Interviewer: The target is a bacterial mobilization protein, with this sequence: MAMKLKNLPQSQPNQSNQSNQPNQRLSSRLEIRLSDSDYNQIKAKAEQVNLSMSDFMRRAALKRAMPRPLAAFDLKAYQVLCNIDAQLRIAGNNLNQLTKACNSAVALGEPVVVNTGLLESVQQLIRENGNAIKTIVANLAKSTVR

The starting minibinder is: MMSLTERIKYKAGSRLLKLFVDYMFEDDDSDDTEEEKKEDVKEYIKQHDKLKEIFGFLVPPEDLEELVDEVFSE

This is the structural model for those sequences.
């Protein structure tokens, strides 16, 4: 099999591309001849893992790991995010009870050792994180099938 | 120190990252070195908006790459 060598190009800025954006530049080229049957089999295998033929062949020849589909991982991510949401809801409920107790003490003229402004700031952070989780979870639900 | 919400999120992010690494390399028979696996994880997260959104919410961005390295040392 003949190997065709090409000069290394002058530097170009590394450009963002879809999949397979390594930090290192791909500066060398190899051409190979394939039967139509082998070409179609390699093409089908590359498509199964969502790689270009060249990326697939490079990983296969170097015995690198192949990418796996994200769909099965999406369920694990969903479960973790729902657990965080539950923990934040419990913390928020406890802070609401503490805030109510502090407000009642102030109304009765009793001493309060807790800064109620700080409590409300923490409650706001909990609400903001809960809202962010709901957005992320909704985005996962839209794409979990695929 | 980290707030309560940051501690909850960081612990969950670490657990989820370990699950992701285990998933990526389940039944792996490649010749990848540990450093090549670490680089693949970091790059895969950067390339996928879904993963970037999830881990960016859970883990401070300055800590994520260090956390990847830590998961492999377990």

Designer: All the structures and binding effects we discuss are computed predictions, not measurements.

Interviewer: The first variant mutates the binder with I8L, A12V, D29N and E43H. I8 touches target Q87, A12 meets target I84, D29 has a backbone hydrogen bond with target K63, and E43 grazes target N23. Does this improve predicted binding?

Designer: No, it's roughly neutral, so the starting design remains the incumbent. The pose shifts: L8 meets target N129, V12 keeps target I84, N29 only brushes target K63, and H43 reaches target P22. Gains and losses may cancel.

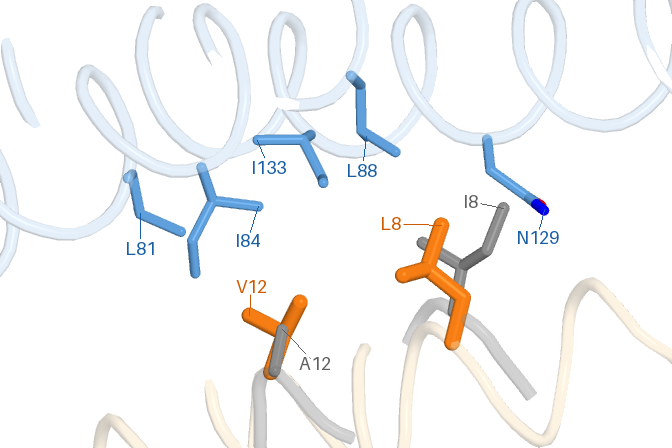
I8L and A12V near target I84, L88 and N129, with the old binder overlaid on the new pose; old side chains are gray, new ones orange and target residues blue. The close-ups each come from a single predicted structure, whose polar contacts are dashed; some don't hold up in repeat predictions, and the text doesn't count them.

Interviewer: Next come L16F and E43P. L16 rests against target F73, A77 and V80, while E43 skims target N23. A gain or a loss?

Designer: Seemingly a loss, with no reliable pose predicted. Phenylalanine may crowd that patch, or proline may disturb the binder's second helix.

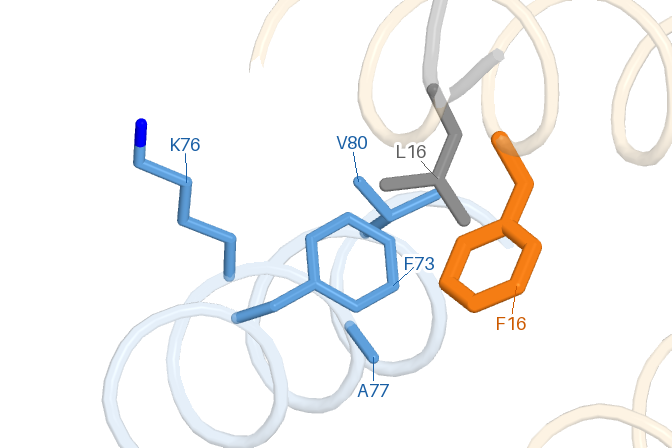
L16F beside target F73, K76, A77 and V80.

Interviewer: Consider A12Q, Y23R, E53Q and F55Y. Y23 lies against target R68, P69, A72 and F73, hydrogen-bonding to R68 and P69. A12 touches target I84, E53 touches target I136, and F55 has no regular partner. Which way would binding move?

Designer: Downward, in the prediction. The pose is uncertain, and losing the tyrosine ring is only one plausible cause.

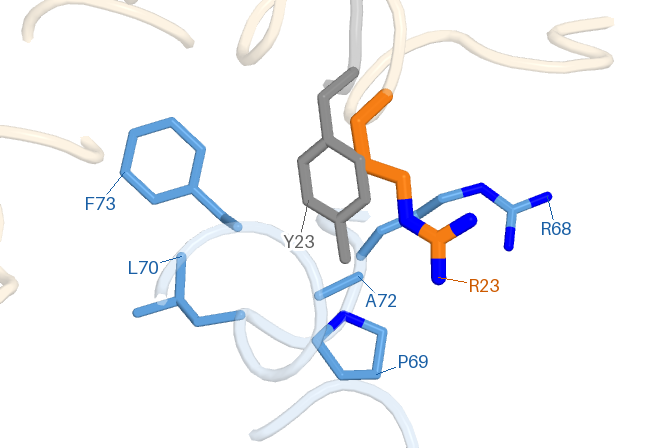
Y23R with target R68, P69, A72 and F73.

Interviewer: Take Y23F, F25I, D31E and D32F. Y23 hydrogen-bonds to target R68 and P69, and F25 touches target A65. D31 and D32 form salt bridges with target K63 and R64, respectively. Would this beat the incumbent?

Designer: Probably not; it's predicted to fall short, without a dependable pose. Removing the tyrosine hydroxyl or D32's charge could cost polar interactions, but neither change is isolated.

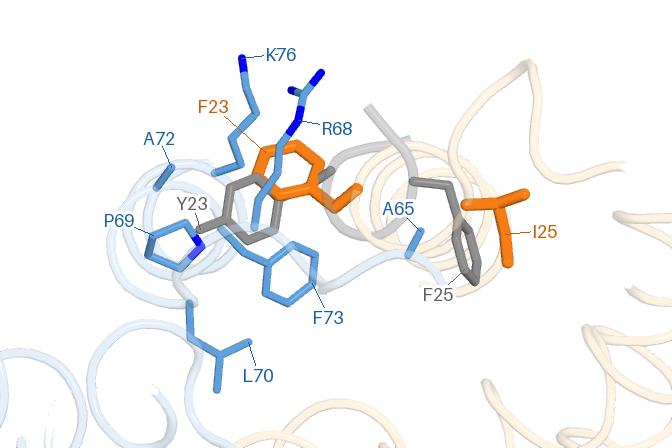
Y23F and F25I near target A65, R68, P69 and F73.

Interviewer: F20H changes a ring that sits against target F73. Is the variant stronger or weaker?

Designer: Weaker, as modelled, and it cannot be placed with confidence. Histidine is probably too polar for this hydrophobic contact.

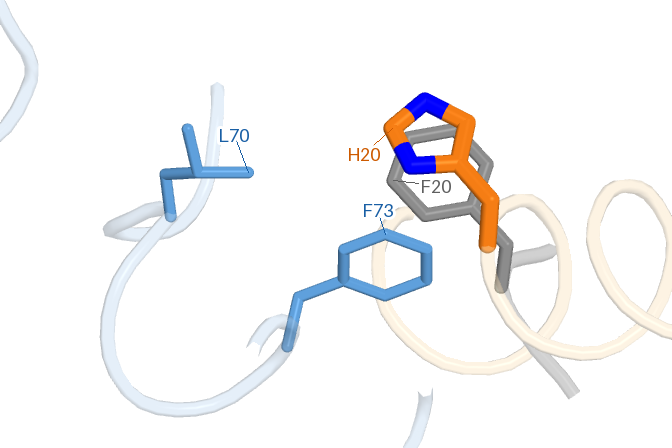
F20H beside target L70 and F73.

Interviewer: In the binder's third helix, F57 spans target N129, A132, I133 and I136. Does F57V improve binding?

Designer: No, predicted binding gets worse, and no clear pose emerges. Valine is hydrophobic but likely too short to cover that surface.

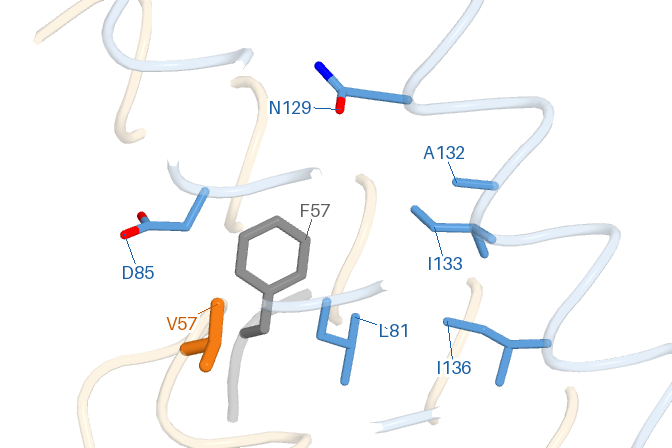
F57V with target N129, A132, I133 and I136.

Interviewer: F20R and E43T replace the ring against target F73 and the glutamate grazing target N23. A gain or a loss, in your view?

Designer: A predicted loss, with the placement unresolved. Charge probably suits the hydrophobic site at binder position 20 poorly, though E43T may contribute.

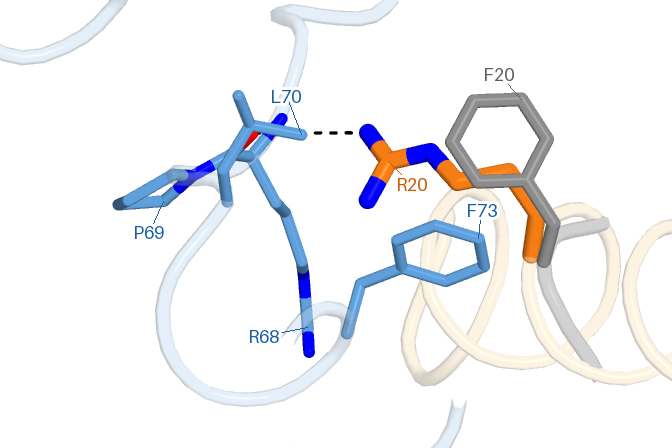
F20R near target R68, P69, L70 and F73.

Interviewer: Now Y44P and L51F. Y44 touches target P67 and L70 and hydrogen-bonds to the backbone of target R68. L51 meets target L70 and F73. In what direction would binding move?

Designer: Sharply downward, by prediction, with no trustworthy pose. Proline removes the ring and may break the helix, while phenylalanine could overfill the leucine's space.

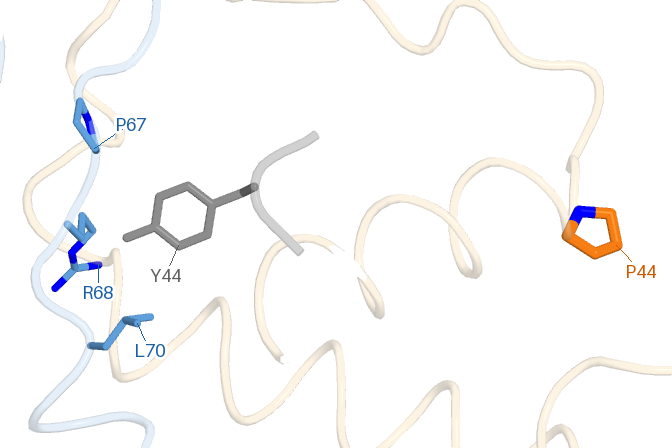
Y44P near target P67, R68 and L70, with the variant overlaid on the earlier pose.

Interviewer: L16A changes the leucine against target F73, A77 and V80. If built, would it beat the incumbent?

Designer: Probably not; it's expected to fall short. Its contacts are uncertain, but alanine likely leaves a gap that leucine fills.

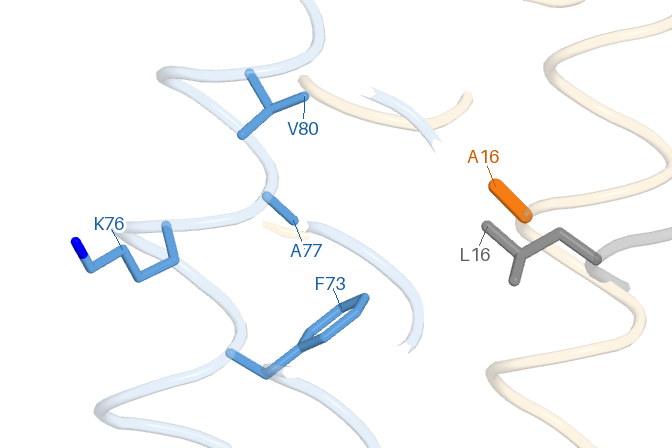
L16A beside target F73, K76, A77 and V80.

Interviewer: Another variant combines L19Q, D31E, E34I and K37R. L19 brushes target F73 and K76, and D31 holds target K63 through a backbone hydrogen bond and a salt bridge. E34 and K37 lack consistent partners. Stronger or weaker?

Designer: Stronger, as predicted by the modelling, and it becomes the incumbent. E31 keeps the same interactions, Q19 stays peripheral, and I34 and R37 find no lasting contact. Binder F57 gains target L81, while binder D29 loses its bond to target K63. These contacts don't clearly explain the gain.

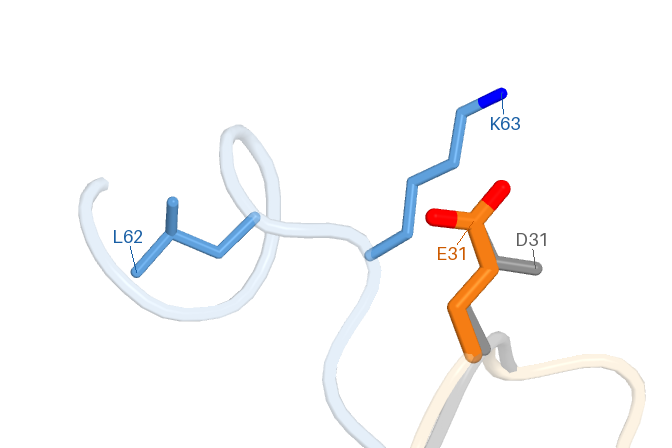
D31E with target L62 and K63.

Interviewer: Next, D22E and K50R. D22 has no stable contact. K50 forms a salt bridge with target D74, touches target L140 and hydrogen-bonds to target S143. Does the pair improve binding?

Designer: Yes, predicted binding improves, and both carry forward. R50 keeps the salt bridge and target L140, and now also lies against target D74, though the S143 bond is absent. Arginine's broad charged group may fit better, but D22E could share the credit.

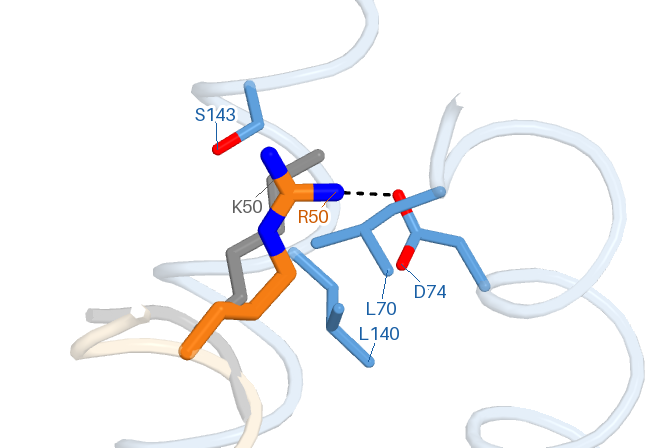
K50R among target L70, D74, L140 and S143.

Interviewer: Binder I54 only lightly meets target A77, I136 and L140. Is I54K a gain or a loss?

Designer: A computed loss. K54 forms a salt bridge with target D74 and touches target L140, but the pose shifts. Binder I8 and A12 lose target I84, and binder K9 loses its bond to target N129. The new charge pair may pull the first helix out of position.

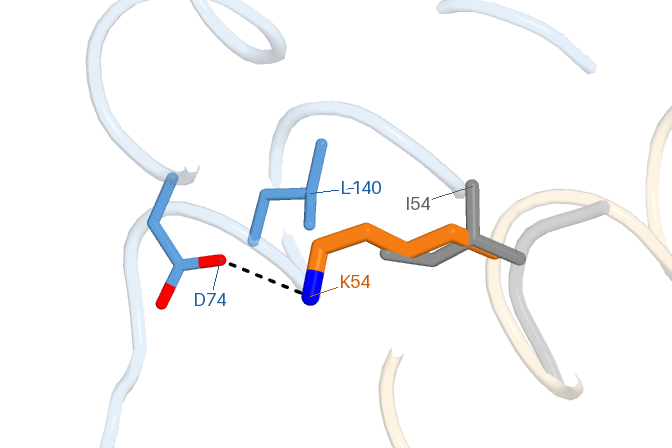
I54K with target D74 and L140, the old binder overlaid on the new pose.

Interviewer: Consider Q19F, E31D, D32S and F57L. Q19 skims target F73 and K76, while E31 and D32 form salt bridges with target K63 and R64. F57 covers target L81, N129, A132, I133 and I136. Where would binding go?

Designer: Far downward, in the prediction. The pose moves, and although F19 meets target K76 and V80, both salt bridges vanish and L57 retains only target I136. Those losses probably matter, but no single mutation can be blamed.

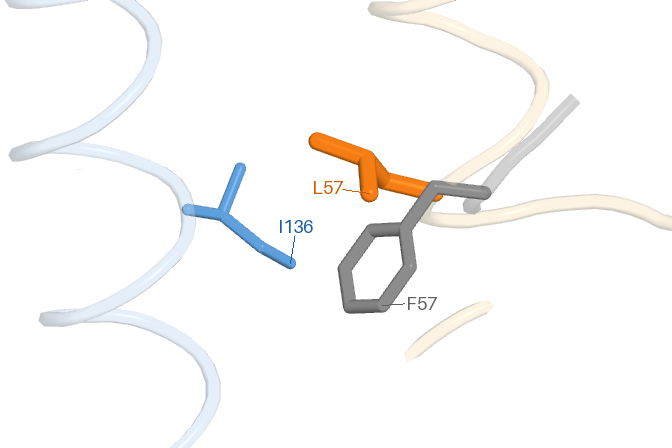
F57L beside target I136, the old binder overlaid on the new pose.

Interviewer: Y23Q replaces the tyrosine that touches target R68, P69, A72 and F73 and hydrogen-bonds to R68 and P69. Would it beat the incumbent?

Designer: Probably not; it's predicted to fall far short. Q23 merely grazes those residues and target K76. A flexible amide apparently cannot replace the broad ring.

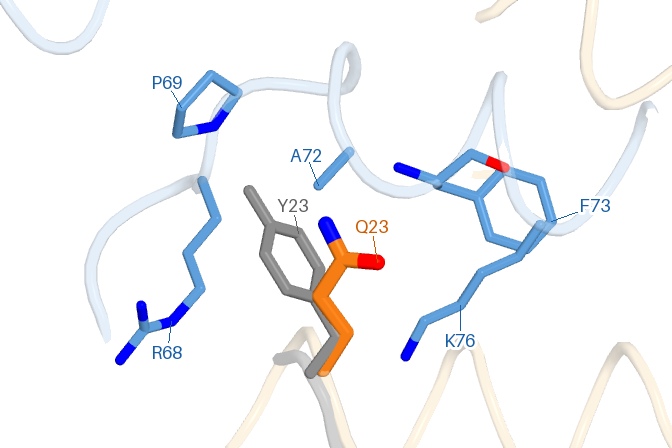
Y23Q near target R68, P69, A72, F73 and K76.

Interviewer: F20M returns to the ring against target F73. Stronger or weaker?

Designer: Neither; it's modelled about on par, so the incumbent keeps F20. Methionine still contacts target F73, suggesting that this position needs hydrophobic bulk more than aromaticity.

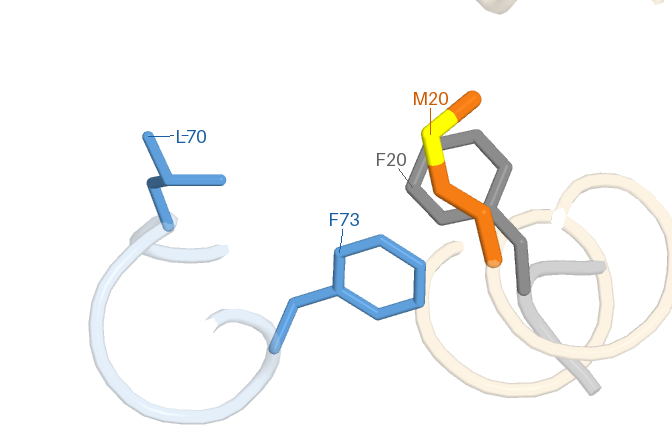
F20M beside target L70 and F73.

Interviewer: Late in the binder's first helix, M24 scarcely reaches target R68. Does M24Q improve binding?

Designer: Yes, by a large predicted margin, making this the incumbent. Q24 hydrogen-bonds to the backbone of target R68 and P69, and its own backbone also bonds with that of R68, although binder Y23 loses its bond there. The amide likely satisfies exposed backbone groups as methionine cannot.

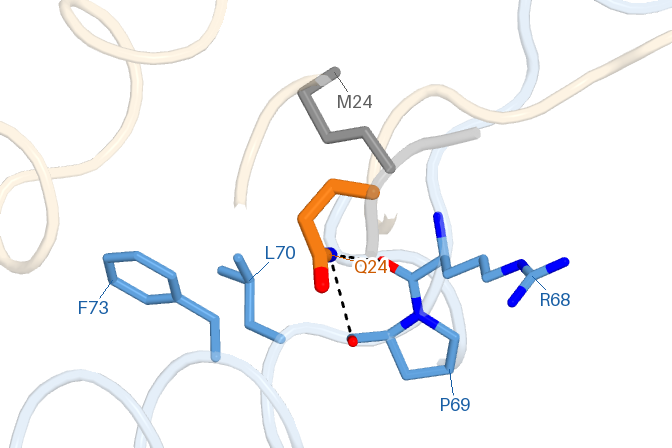
M24Q with target R68, P69, L70 and F73.

Interviewer: Binder Q19 now just brushes target K76. Is Q19F alone a gain or a loss?

Designer: A predicted gain, and it's kept. F19 settles against target A72, F73 and K76, probably extending the hydrophobic interface, even as binder D32 and D40 lose salt bridges to target R64 and R59. Its companion mutations may have masked this benefit earlier, though the background also differs.

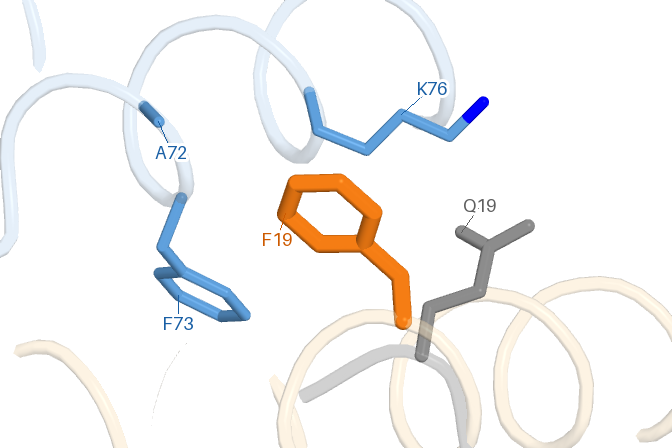
Q19F beside target A72, F73 and K76.

Interviewer: E31D changes the loop glutamate that holds target K63 by a salt bridge and a backbone hydrogen bond. In what direction, if any, would binding move?

Designer: Predicted binding stays about level, so E31 remains. The shorter D31 loses the salt bridge but keeps the backbone bond and contact, suggesting that this charge pair is dispensable.

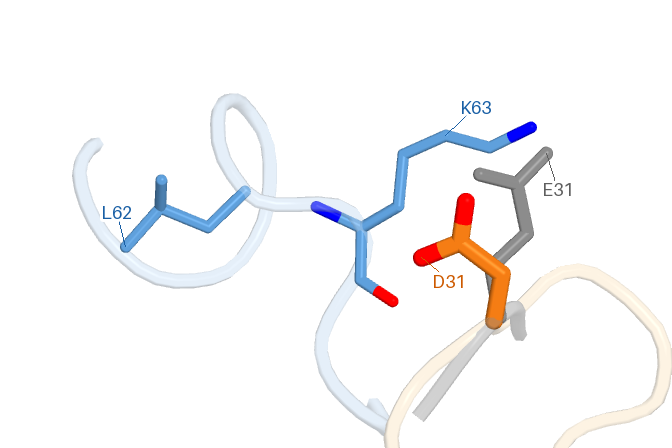
E31D with target L62 and K63.

Interviewer: On this incumbent, F57 covers target L81, N129, A132, I133 and I136. Would an F57V variant beat it?

Designer: Probably not; it's expected to fall far short. V57 reaches only target I133 and I136, again suggesting that this site needs a large side chain.

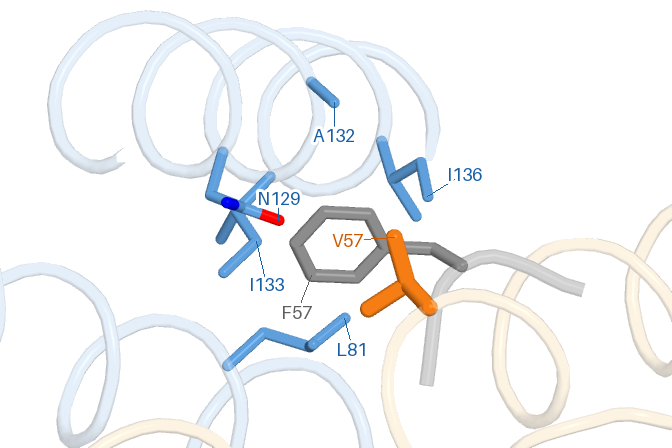
F57V among target L81, N129, A132, I133 and I136.

Interviewer: Which design is best overall?

Designer: The one carrying L19F, D22E, M24Q, D31E, E34I, K37R and K50R. It is predicted to bind far better than the start, with a confidently modelled interface: MMSLTERIKYKAGSRLLKFFVEYQFEDDDSEDTIEERKEDVKEYIKQHDRLKEIFGFLVPPEDLEELVDEVFSE

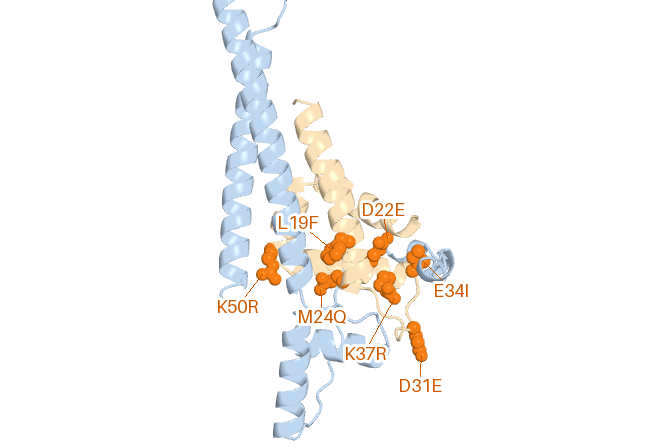
The final complex, with the target pale blue, the binder pale orange and side chains that differ from the start as orange spheres.

Interviewer: What does this target want from a binder?

Designer: The predictions favor hydrophobic cover around target F73, supplied by binder L16, F19, F20 and L51. Leucine suits position 16, phenylalanine suits 19, and 20 accepts phenylalanine or methionine. They also favor a large ring at binder 57, spanning target L81 and the helix from N129 to I136.

Along the target's R68 and P69 loop, they favor tyrosine at binder 23 and a glutamine at 24 that bonds to the backbone. Binder R50 supplies positive charge opposite target D74, though its benefit is never isolated. The binder's acidic loop follows target K63 to A65, with either aspartate or glutamate serving at 31.

The predictions argue against shrinking binder 16 or 57, removing the ring at 23, putting polar residues at 20, or placing lysine at 54 despite its new salt bridge. Prolines in the second helix also look risky, although they appear only alongside other mutations.